Design review of an antibody Fv against a mycobacterial DUF732 protein

The target is a DUF732 domain-containing protein from an unclassified Mycobacterium: MSLAFAPSAAADSAGFLHAVVPTYNNVTPQQLLTAGYNACNAIRGGMNSTDATLQVQKEIGVSVPAAGDIVSAAVVHLGC

The starting antibody Fv is: VH: QITLKESGPTLVKPTQTLTLTCTVSGFSLTDYAVHWIRQPPGKALEWLGVIYHTDFTLYNAAFMSRLTITKDNSKNQVVLTMNNMDPVDTATYYCARVGHGNRNFSYWGQGTLVTVSS VL: DIQMTQSPSSLSASVGDRVTITCKASQDVSHFLAWYQQKPGKAPKLLIYDADELHTGVPDRFSGSGYGTDFTFTISSLQPEDIATYFCQQYAGTPLTFGQGTKLEIK

Predicted starting complex, target first:
Amino acid sequence: MSLAFAPSAAADSAGFLHAVVPTYNNVTPQQLLTAGYNACNAIRGGMNSTDATLQVQKEIGVSVPAAGDIVSAAVVHLGC
Amino acid sequence: QITLKESGPTLVKPTQTLTLTCTVSGFSLTDYAVHWIRQPPGKALEWLGVIYHTDFTLYNAAFMSRLTITKDNSKNQVVLTMNNMDPVDTATYYCARVGHGNRNFSYWGQGTLVTVSS
Amino acid sequence: DIQMTQSPSSLSASVGDRVTITCKASQDVSHFLAWYQQKPGKAPKLLIYDADELHTGVPDRFSGSGYGTDFTFTISSLQPEDIATYFCQQYAGTPLTFGQGTKLEIK
């Protein structure tokens, strides 16, 4: 059974929140998770990194650098 | 103590490729993004782009066709590569990091002046 | 791109004066606006972030205000060491953009 499908970086919502919650006080964990999964889905659907970052910014009202951190953490932790 | 330091050539001829290295200390590139920003003499600062802890990059569209940012986490180095340099690209080049809690650019390198001329 | 326009481009004032610099964004940037001080040959130094939050170690004679498109930076009582260029920067849109700067001199 090797890697019959090596888990596709199975979602680790706890790891994602650990990476971002301490940094973004004005945003709830639920908002962060929703934005992260939406970014992941968009990236899988072919959205480029710039547009994914702007989507997160628009969705939860954070700055551009903050949105980029969230997308980056989503890529690492949420299976995209 | 958090530090960033730019290094590389100070004189480049038109059409050549510029390669600058930002060496960081006091933090890990696996935890923090590093931005590149330049300042033409007597002019406003221009944001060039950023590389995040996962090698995810975001570029200023005005430079995207000739700009690449890469890094080596084990060497604590972030590398800016800019192709097809022109005299208008003469500027002081900075690397910078955002402060804790996203407090914007709290940490800057000293900058390195790159002159592009024949 | 979001254009950042500062006024005035230069300013001369006496020690003890109140100094005010304005910054106008071409689009709504919410509170995502920072102010920097830059002395010749040096890297910028962050003074104010999120429009009105004082960065660690910055004297309280420096302050900022505004939201949306119109922002103000104030030095309540000018000191000799405040001679520098000051500029704003938005971080609500990509690319991140900076004002052209206001050069502050002592008369």

The site is mostly helical. VH CDR-H2 lies against target Ser49, Thr50 and the stretch from Gly68 to Val76, while CDR-H3 reaches target Tyr24, Pro65 and Ala66. VL covers the target's Gly61 to Ser63 loop, along with Leu54, Gln57, Val64 and Pro65. Binder residues are marked VH or VL and numbered sequentially along each chain.

All structures and outcomes here are computed predictions, not measurements. Each trial modifies the current lead, initially the starting design, and is compared with it.

The first trial changes VH Tyr52 to Gly, VH Leu58 to Tyr and VL Phe32 to Val. The original residues touch, respectively, target Gly68, Asp69 and Ser72; Thr50; and Gly61 through Ser63. Computed binding goes down sharply, and no reliable pose emerges. Losing two aromatic contact surfaces is a plausible cause, though the mutations cannot be separated.

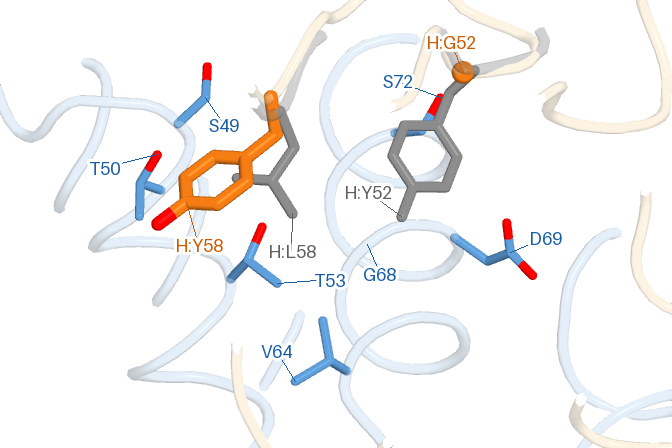
VH Tyr52 to Gly and Leu58 to Tyr, overlaid on the lead's pose near target Thr50, Gly68 and Ser72, with old side chains gray, new ones orange and target residues blue. In every panel, a dashed line is a polar contact in that particular model; some don't hold up in repeat predictions, and the text doesn't count them.

Next come VH Asn102 to Leu, VL Ala92 to Val and VL Gly93 to Asn. The original asparagine rests against target Tyr24, Pro65 and Ala66, the alanine makes a backbone hydrogen bond with Gln57, and the glycine grazes Gln57 and Val64. The variant ranks far lower and cannot be placed with confidence. Added bulk in CDR-L3 may contribute.

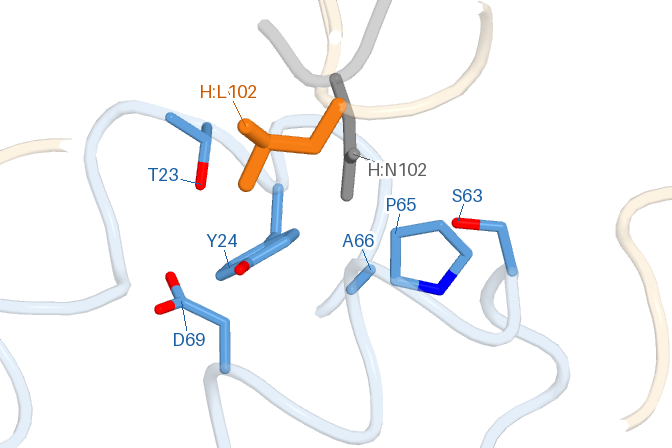
VH Asn102 to Leu, beside target Tyr24, Pro65 and Ala66.

VH Leu58 to His alters a side chain that touches target Thr50. Computed binding holds about level, so the lead stays. The histidine hydrogen-bonds to target Ser49 and the Thr50 backbone and reaches Thr53, while VH His100 picks up target Pro22. These extra contacts bring no evident advantage.

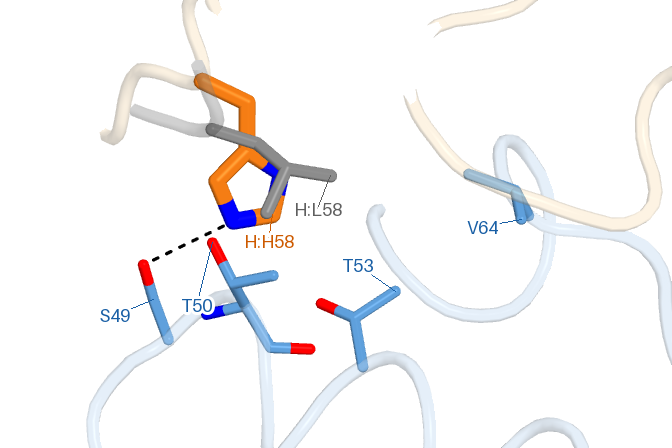
VH Leu58 to His, with target Ser49, Thr50 and Thr53.

VH Leu58 to Lys replaces the same contact with target Thr50. This is predicted to diminish binding greatly, leaving the pose uncertain. Since histidine is tolerated, lysine's length or positive charge is a likelier problem than polarity itself.

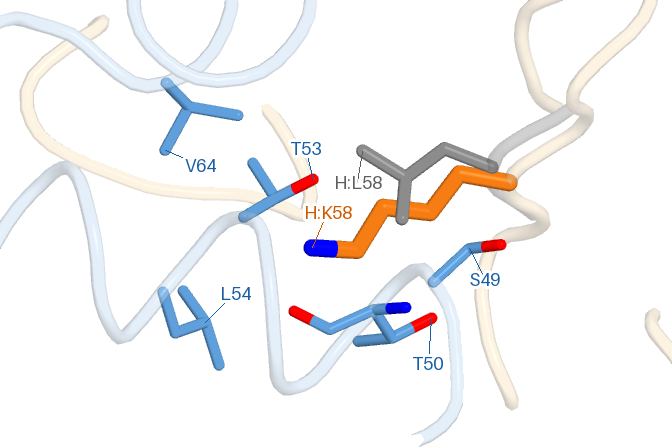
VH Leu58 to Lys, overlaid on the lead's pose near target Thr50, Thr53 and Leu54.

Another trial combines VH Tyr52 to Glu, VH His53 to Ser and VL Leu96 to Ile. The tyrosine covers target Gly68, Asp69 and Ser72, the histidine meets Ser72, and the leucine meets Val64. It ranks far lower, without a dependable pose. Glutamate may be repelled by target Asp69, besides lacking the ring.

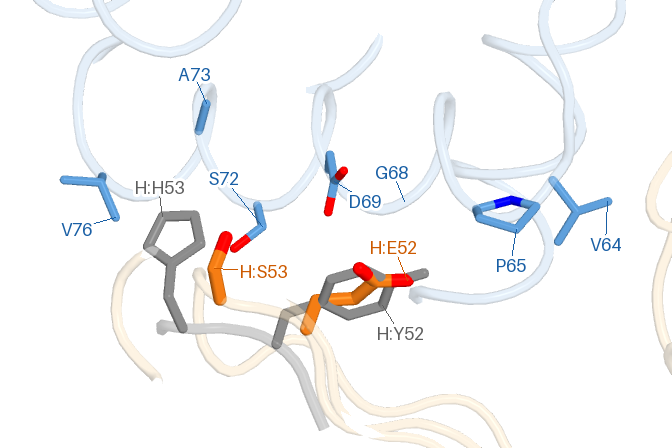
VH Tyr52 to Glu and His53 to Ser, overlaid on the lead's pose near target Asp69 and Ser72.

VH Phe56 to Tyr, VH Asn102 to Gly and VL Thr94 to Leu alter contacts with, respectively, target Ser49 and Val71; Tyr24, Pro65 and Ala66; and Leu54. The ranking is essentially unchanged, and none is kept. Tyrosine preserves the ring's contacts, glycine only brushes the target, and leucine adds target Val64. Either each is tolerated or gains and losses cancel.

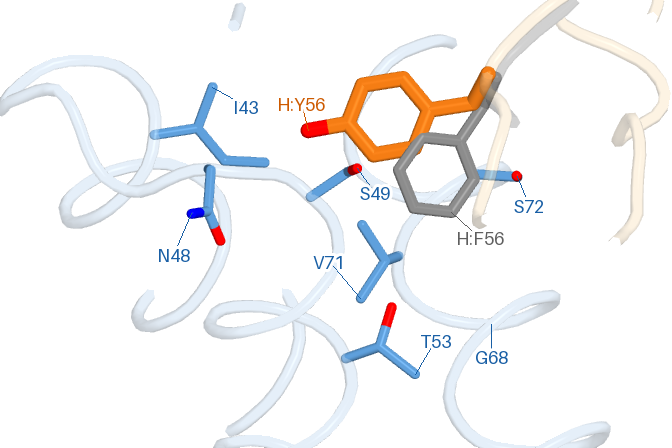
VH Phe56 to Tyr, beside target Ser49 and Val71.

VH Phe56 to Asp and VH Asn102 to Tyr revisit the ring on target Ser49 and Val71 and the amide by Tyr24, Pro65 and Ala66. Computed binding goes down steeply, with no trustworthy pose. A charge beside target Val71 could be costly, as could crowding from the tyrosine.

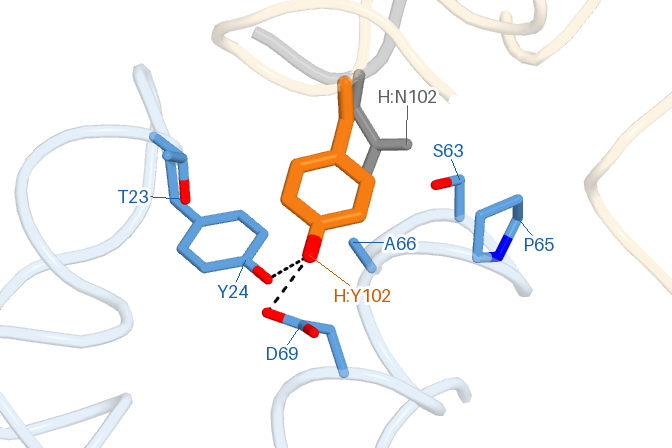
VH Asn102 to Tyr, with target Tyr24, Pro65 and Ala66.

VH Tyr52 to Lys and VH Phe56 to Gln exchange the rings that together cover target Ser49, Gly68, Asp69, Val71 and Ser72. The pair ranks far lower, and its placement is unresolved. Flexible polar chains probably substitute poorly for flat surfaces against the helix.

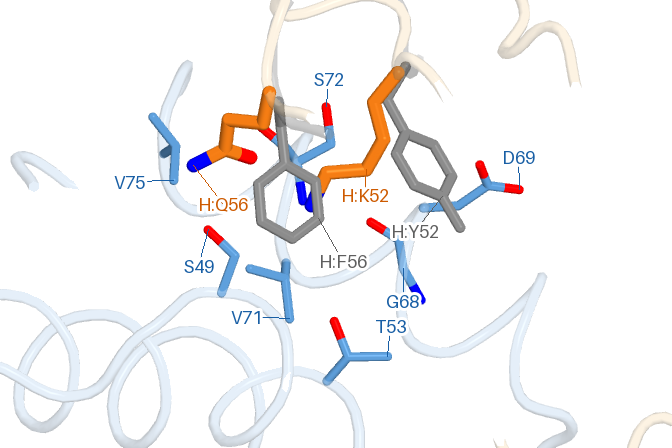
VH Tyr52 to Lys and Phe56 to Gln, overlaid on the lead's pose near target Gly68, Val71 and Ser72.

In VL, Phe32 to Leu, Tyr91 to Arg and Leu96 to Arg come together. VL Phe32 covers target Gly61 through Ser63, and VL Leu96 touches target Val64. VL Tyr91 lies against target Ser63 and Pro65 and shares a backbone-to-backbone hydrogen bond with Val64. The set is predicted to diminish binding severely and gives no clear pose. Two arginines likely suit this uncharged patch badly.

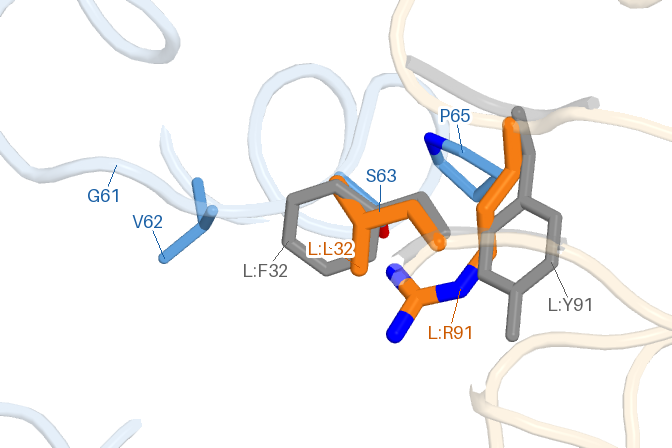
VL Tyr91 to Arg and Phe32 to Leu, overlaid on the lead's pose near target Val62, Ser63 and Pro65.

VH His53 to Gln changes a residue resting on target Ser72. Computed binding barely moves, and the lead stands. Glutamine hydrogen-bonds to that serine, but VH Tyr52 loses its packing with target Asp69 and Ser72, perhaps offsetting the gain.

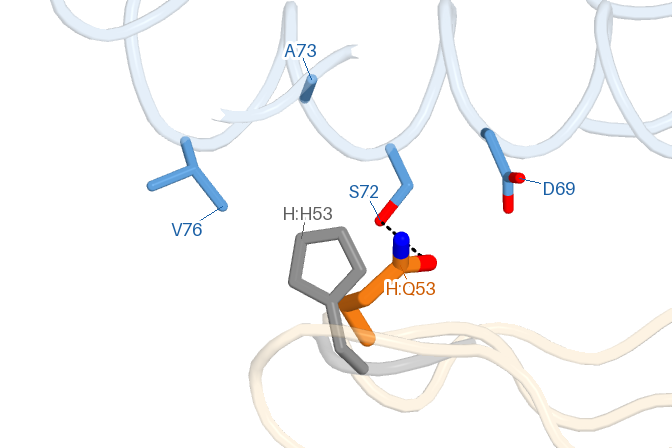
VH His53 to Gln, near target Ser72, Ala73 and Val76.

VL Phe32 to Tyr and VL Tyr91 to Trp enlarge the rings along target Gly61 through Pro65. The design ranks far lower and lacks a reliable pose. Aromatic character alone seems insufficient, and space may be tight for one or both rings.

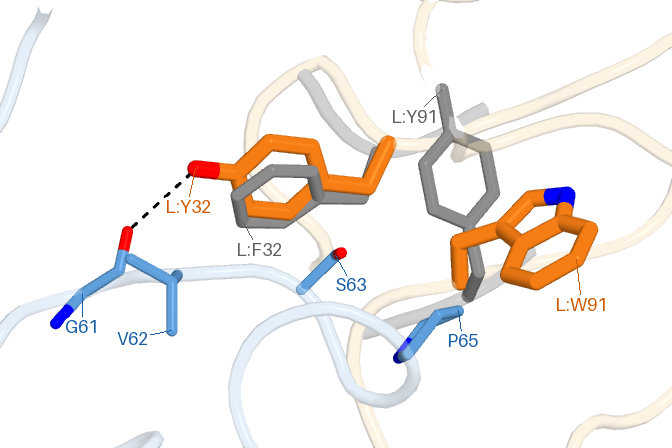
VL Tyr91 to Trp and Phe32 to Tyr, with target Gly61, Val62, Ser63 and Pro65.

VL Gly93 to Ser is paired with VL Leu96 to Phe. The glycine skims target Gln57 and Val64, and the leucine sits against Val64. Computed binding goes far down, leaving the new contacts uncertain. Either larger residue could crowd the area around that valine.

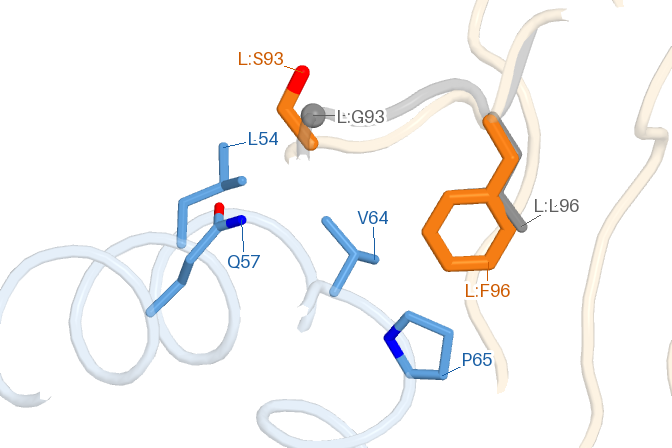
VL Leu96 to Phe and Gly93 to Ser, overlaid on the lead's pose near target Gln57 and Val64.

VH His53 to Ile, VH Leu58 to Asp and VL Ala92 to Ser change residues contacting target Ser72, Thr50 and Gln57, respectively. The combination ranks higher and becomes the current lead. Isoleucine still meets target Ser72, aspartate hydrogen-bonds to Thr50, and serine retains the backbone bond with Gln57. VH Thr54 and Phe56 gain target Val75, while VH Tyr52 loses target Asp69. The new hydrogen bond and shifted packing may both help, but no single mutation can take the credit.

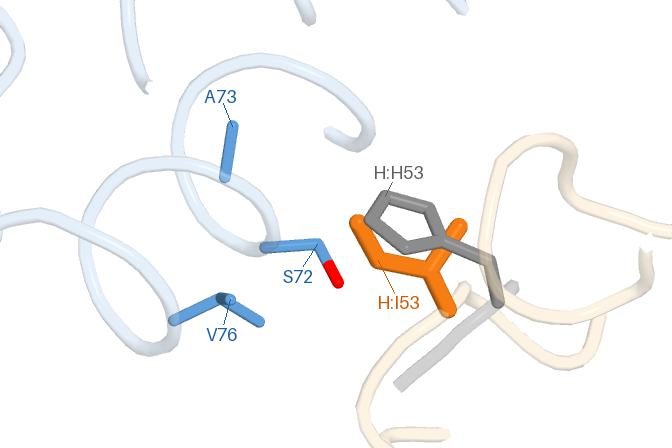
VH His53 to Ile, beside target Ser72, Ala73 and Val76.

On this lead, VH Tyr52 to Asn replaces the ring lying on target Gly68 and Ser72. Computed binding goes down heavily, and the pose is no longer dependable. Glycine leaves a shallow spot on a helix that a ring can cover and a short amide probably cannot. This fits the earlier variants lacking the tyrosine.

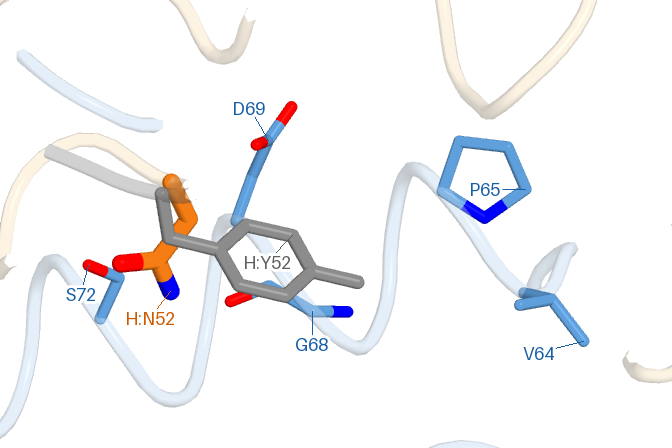
VH Tyr52 to Asn, overlaid on the lead's pose near target Gly68 and Ser72.

VH Ala33 to Tyr enlarges a CDR-H1 residue that just reaches target Asp69. It ranks far lower, with no convincing placement. There may be too little room for a ring.

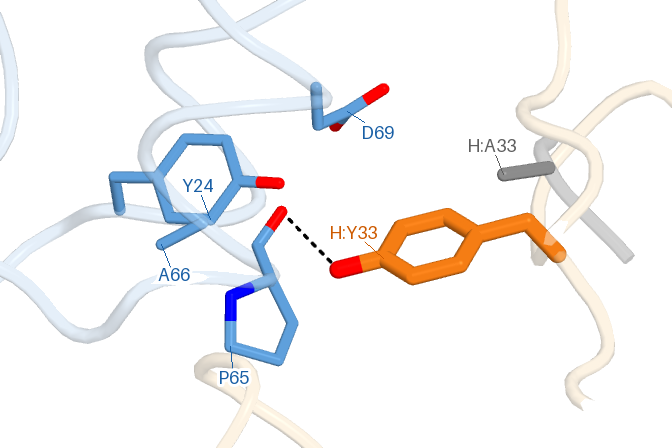
VH Ala33 to Tyr, near target Pro65, Ala66 and Asp69.

VH Thr54 to Asn changes a residue that touches target Ser72 and Val75 and hydrogen-bonds to Ser72 through both backbone and side chain. The mutation is predicted to boost binding greatly and joins the current lead. Asparagine keeps the packing but shows neither hydrogen bond, so the contacts do not explain the gain. It might suit the loop's turn better than branched threonine.

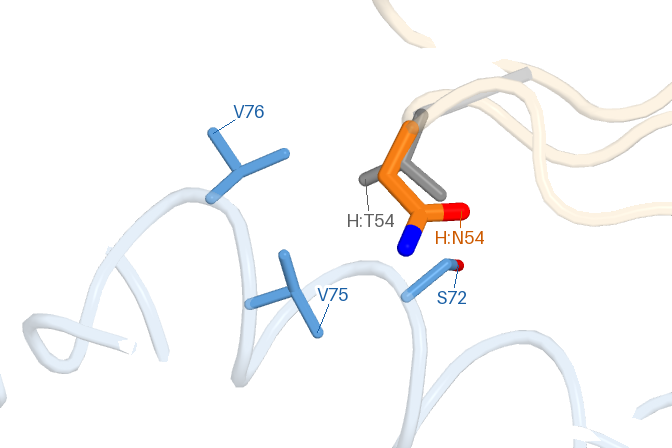
VH Thr54 to Asn, with target Ser72, Val75 and Val76.

VH Asn54 to Gly then removes that side chain from target Ser72 and Val75. Computed binding goes down, so asparagine stays. Glycine only grazes target Ser72 and Val76, although VH Phe56 gains contact with that serine. The asparagine's packing therefore appears useful.

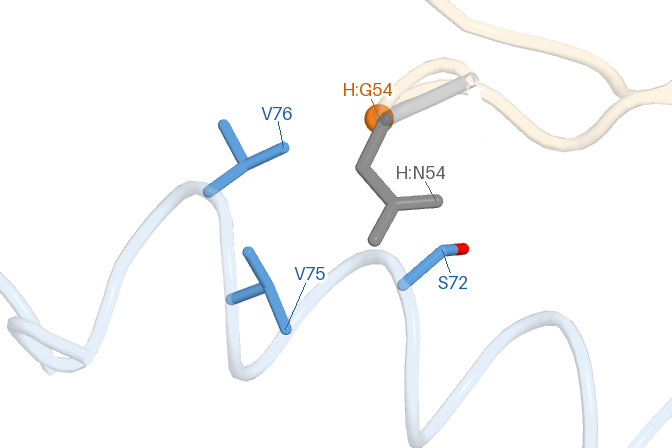
VH Asn54 to Gly, with target Ser72, Val75 and Val76.

VL Ser92 to Gln accompanies VL Thr94 to Trp. The serine makes the backbone bond with target Gln57, and the threonine now only brushes Val64. Computed binding goes up, and both are kept. Glutamine preserves the bond, while tryptophan lies against target Val64 and Pro65. VL Leu96 gives up target Val64, and VH Asp58 recovers its hydrogen bond to target Thr50, which had lapsed. The indole's nonpolar cover is a plausible cause, though it is not tested alone.

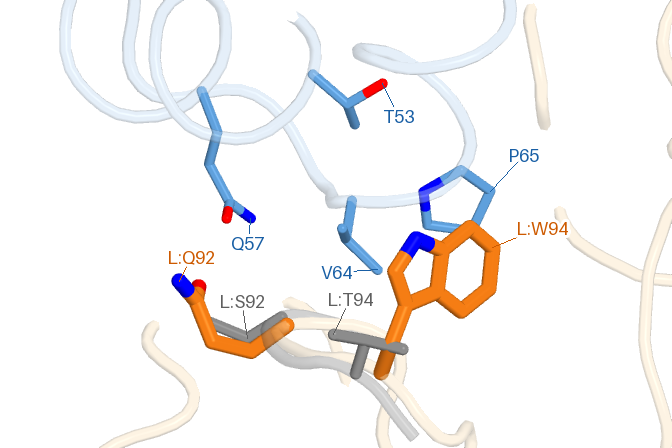
VL Thr94 to Trp and Ser92 to Gln, near target Gln57, Val64 and Pro65.

This design is the best overall. It carries VH Ile53, Asn54 and Asp58 with VL Gln92 and Trp94, has a confidently modelled interface, and ranks far higher than the start: VH: QITLKESGPTLVKPTQTLTLTCTVSGFSLTDYAVHWIRQPPGKALEWLGVIYINDFTDYNAAFMSRLTITKDNSKNQVVLTMNNMDPVDTATYYCARVGHGNRNFSYWGQGTLVTVSS VL: DIQMTQSPSSLSASVGDRVTITCKASQDVSHFLAWYQQKPGKAPKLLIYDADELHTGVPDRFSGSGYGTDFTFTISSLQPEDIATYFCQQYQGWPLTFGQGTKLEIK

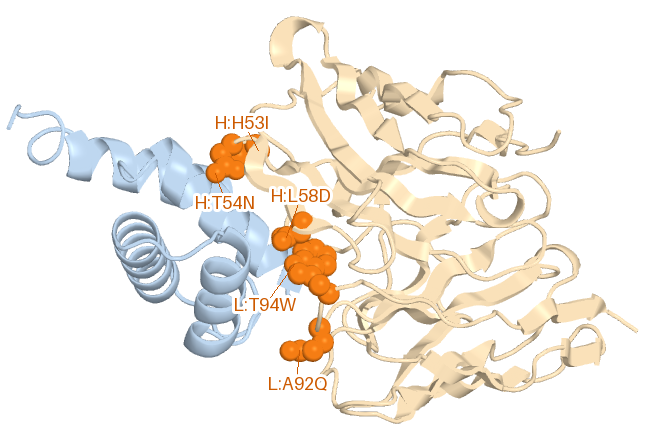
The final complex, with the target pale blue, the binder pale orange and side chains that differ from the start as orange spheres.

The predictions favor aromatic cover over this target's small and nonpolar residues. VH Tyr52 on target Gly68, Asp69 and Ser72 is the clearest case. VH position 56 appears to want Phe or Tyr by target Ser49 and Val71. VL Phe32, Tyr91 and Trp94 cover target Val62 through Pro65, supported by VL Leu96 and by backbone bonds from VL Tyr91 and Gln92 to target Val64 and Gln57.

Around these rings, the predictions prefer Asn to Thr or Gly at VH position 54, against target Ser72 and Val75. VH Ile53, beside target Ser72, Ala73 and Val76, and VH Asp58, bonded to target Thr50, are favored as part of a combination. They argue against removing the VH Tyr52 ring, placing Lys at VH position 58 or placing Tyr at VH position 33. With less certainty, because those mutations came in groups, they also discourage Asp or Gln at VH position 56, arginines facing the target's Val64 patch, and extra bulk at VL positions 32, 91, 93 and 96.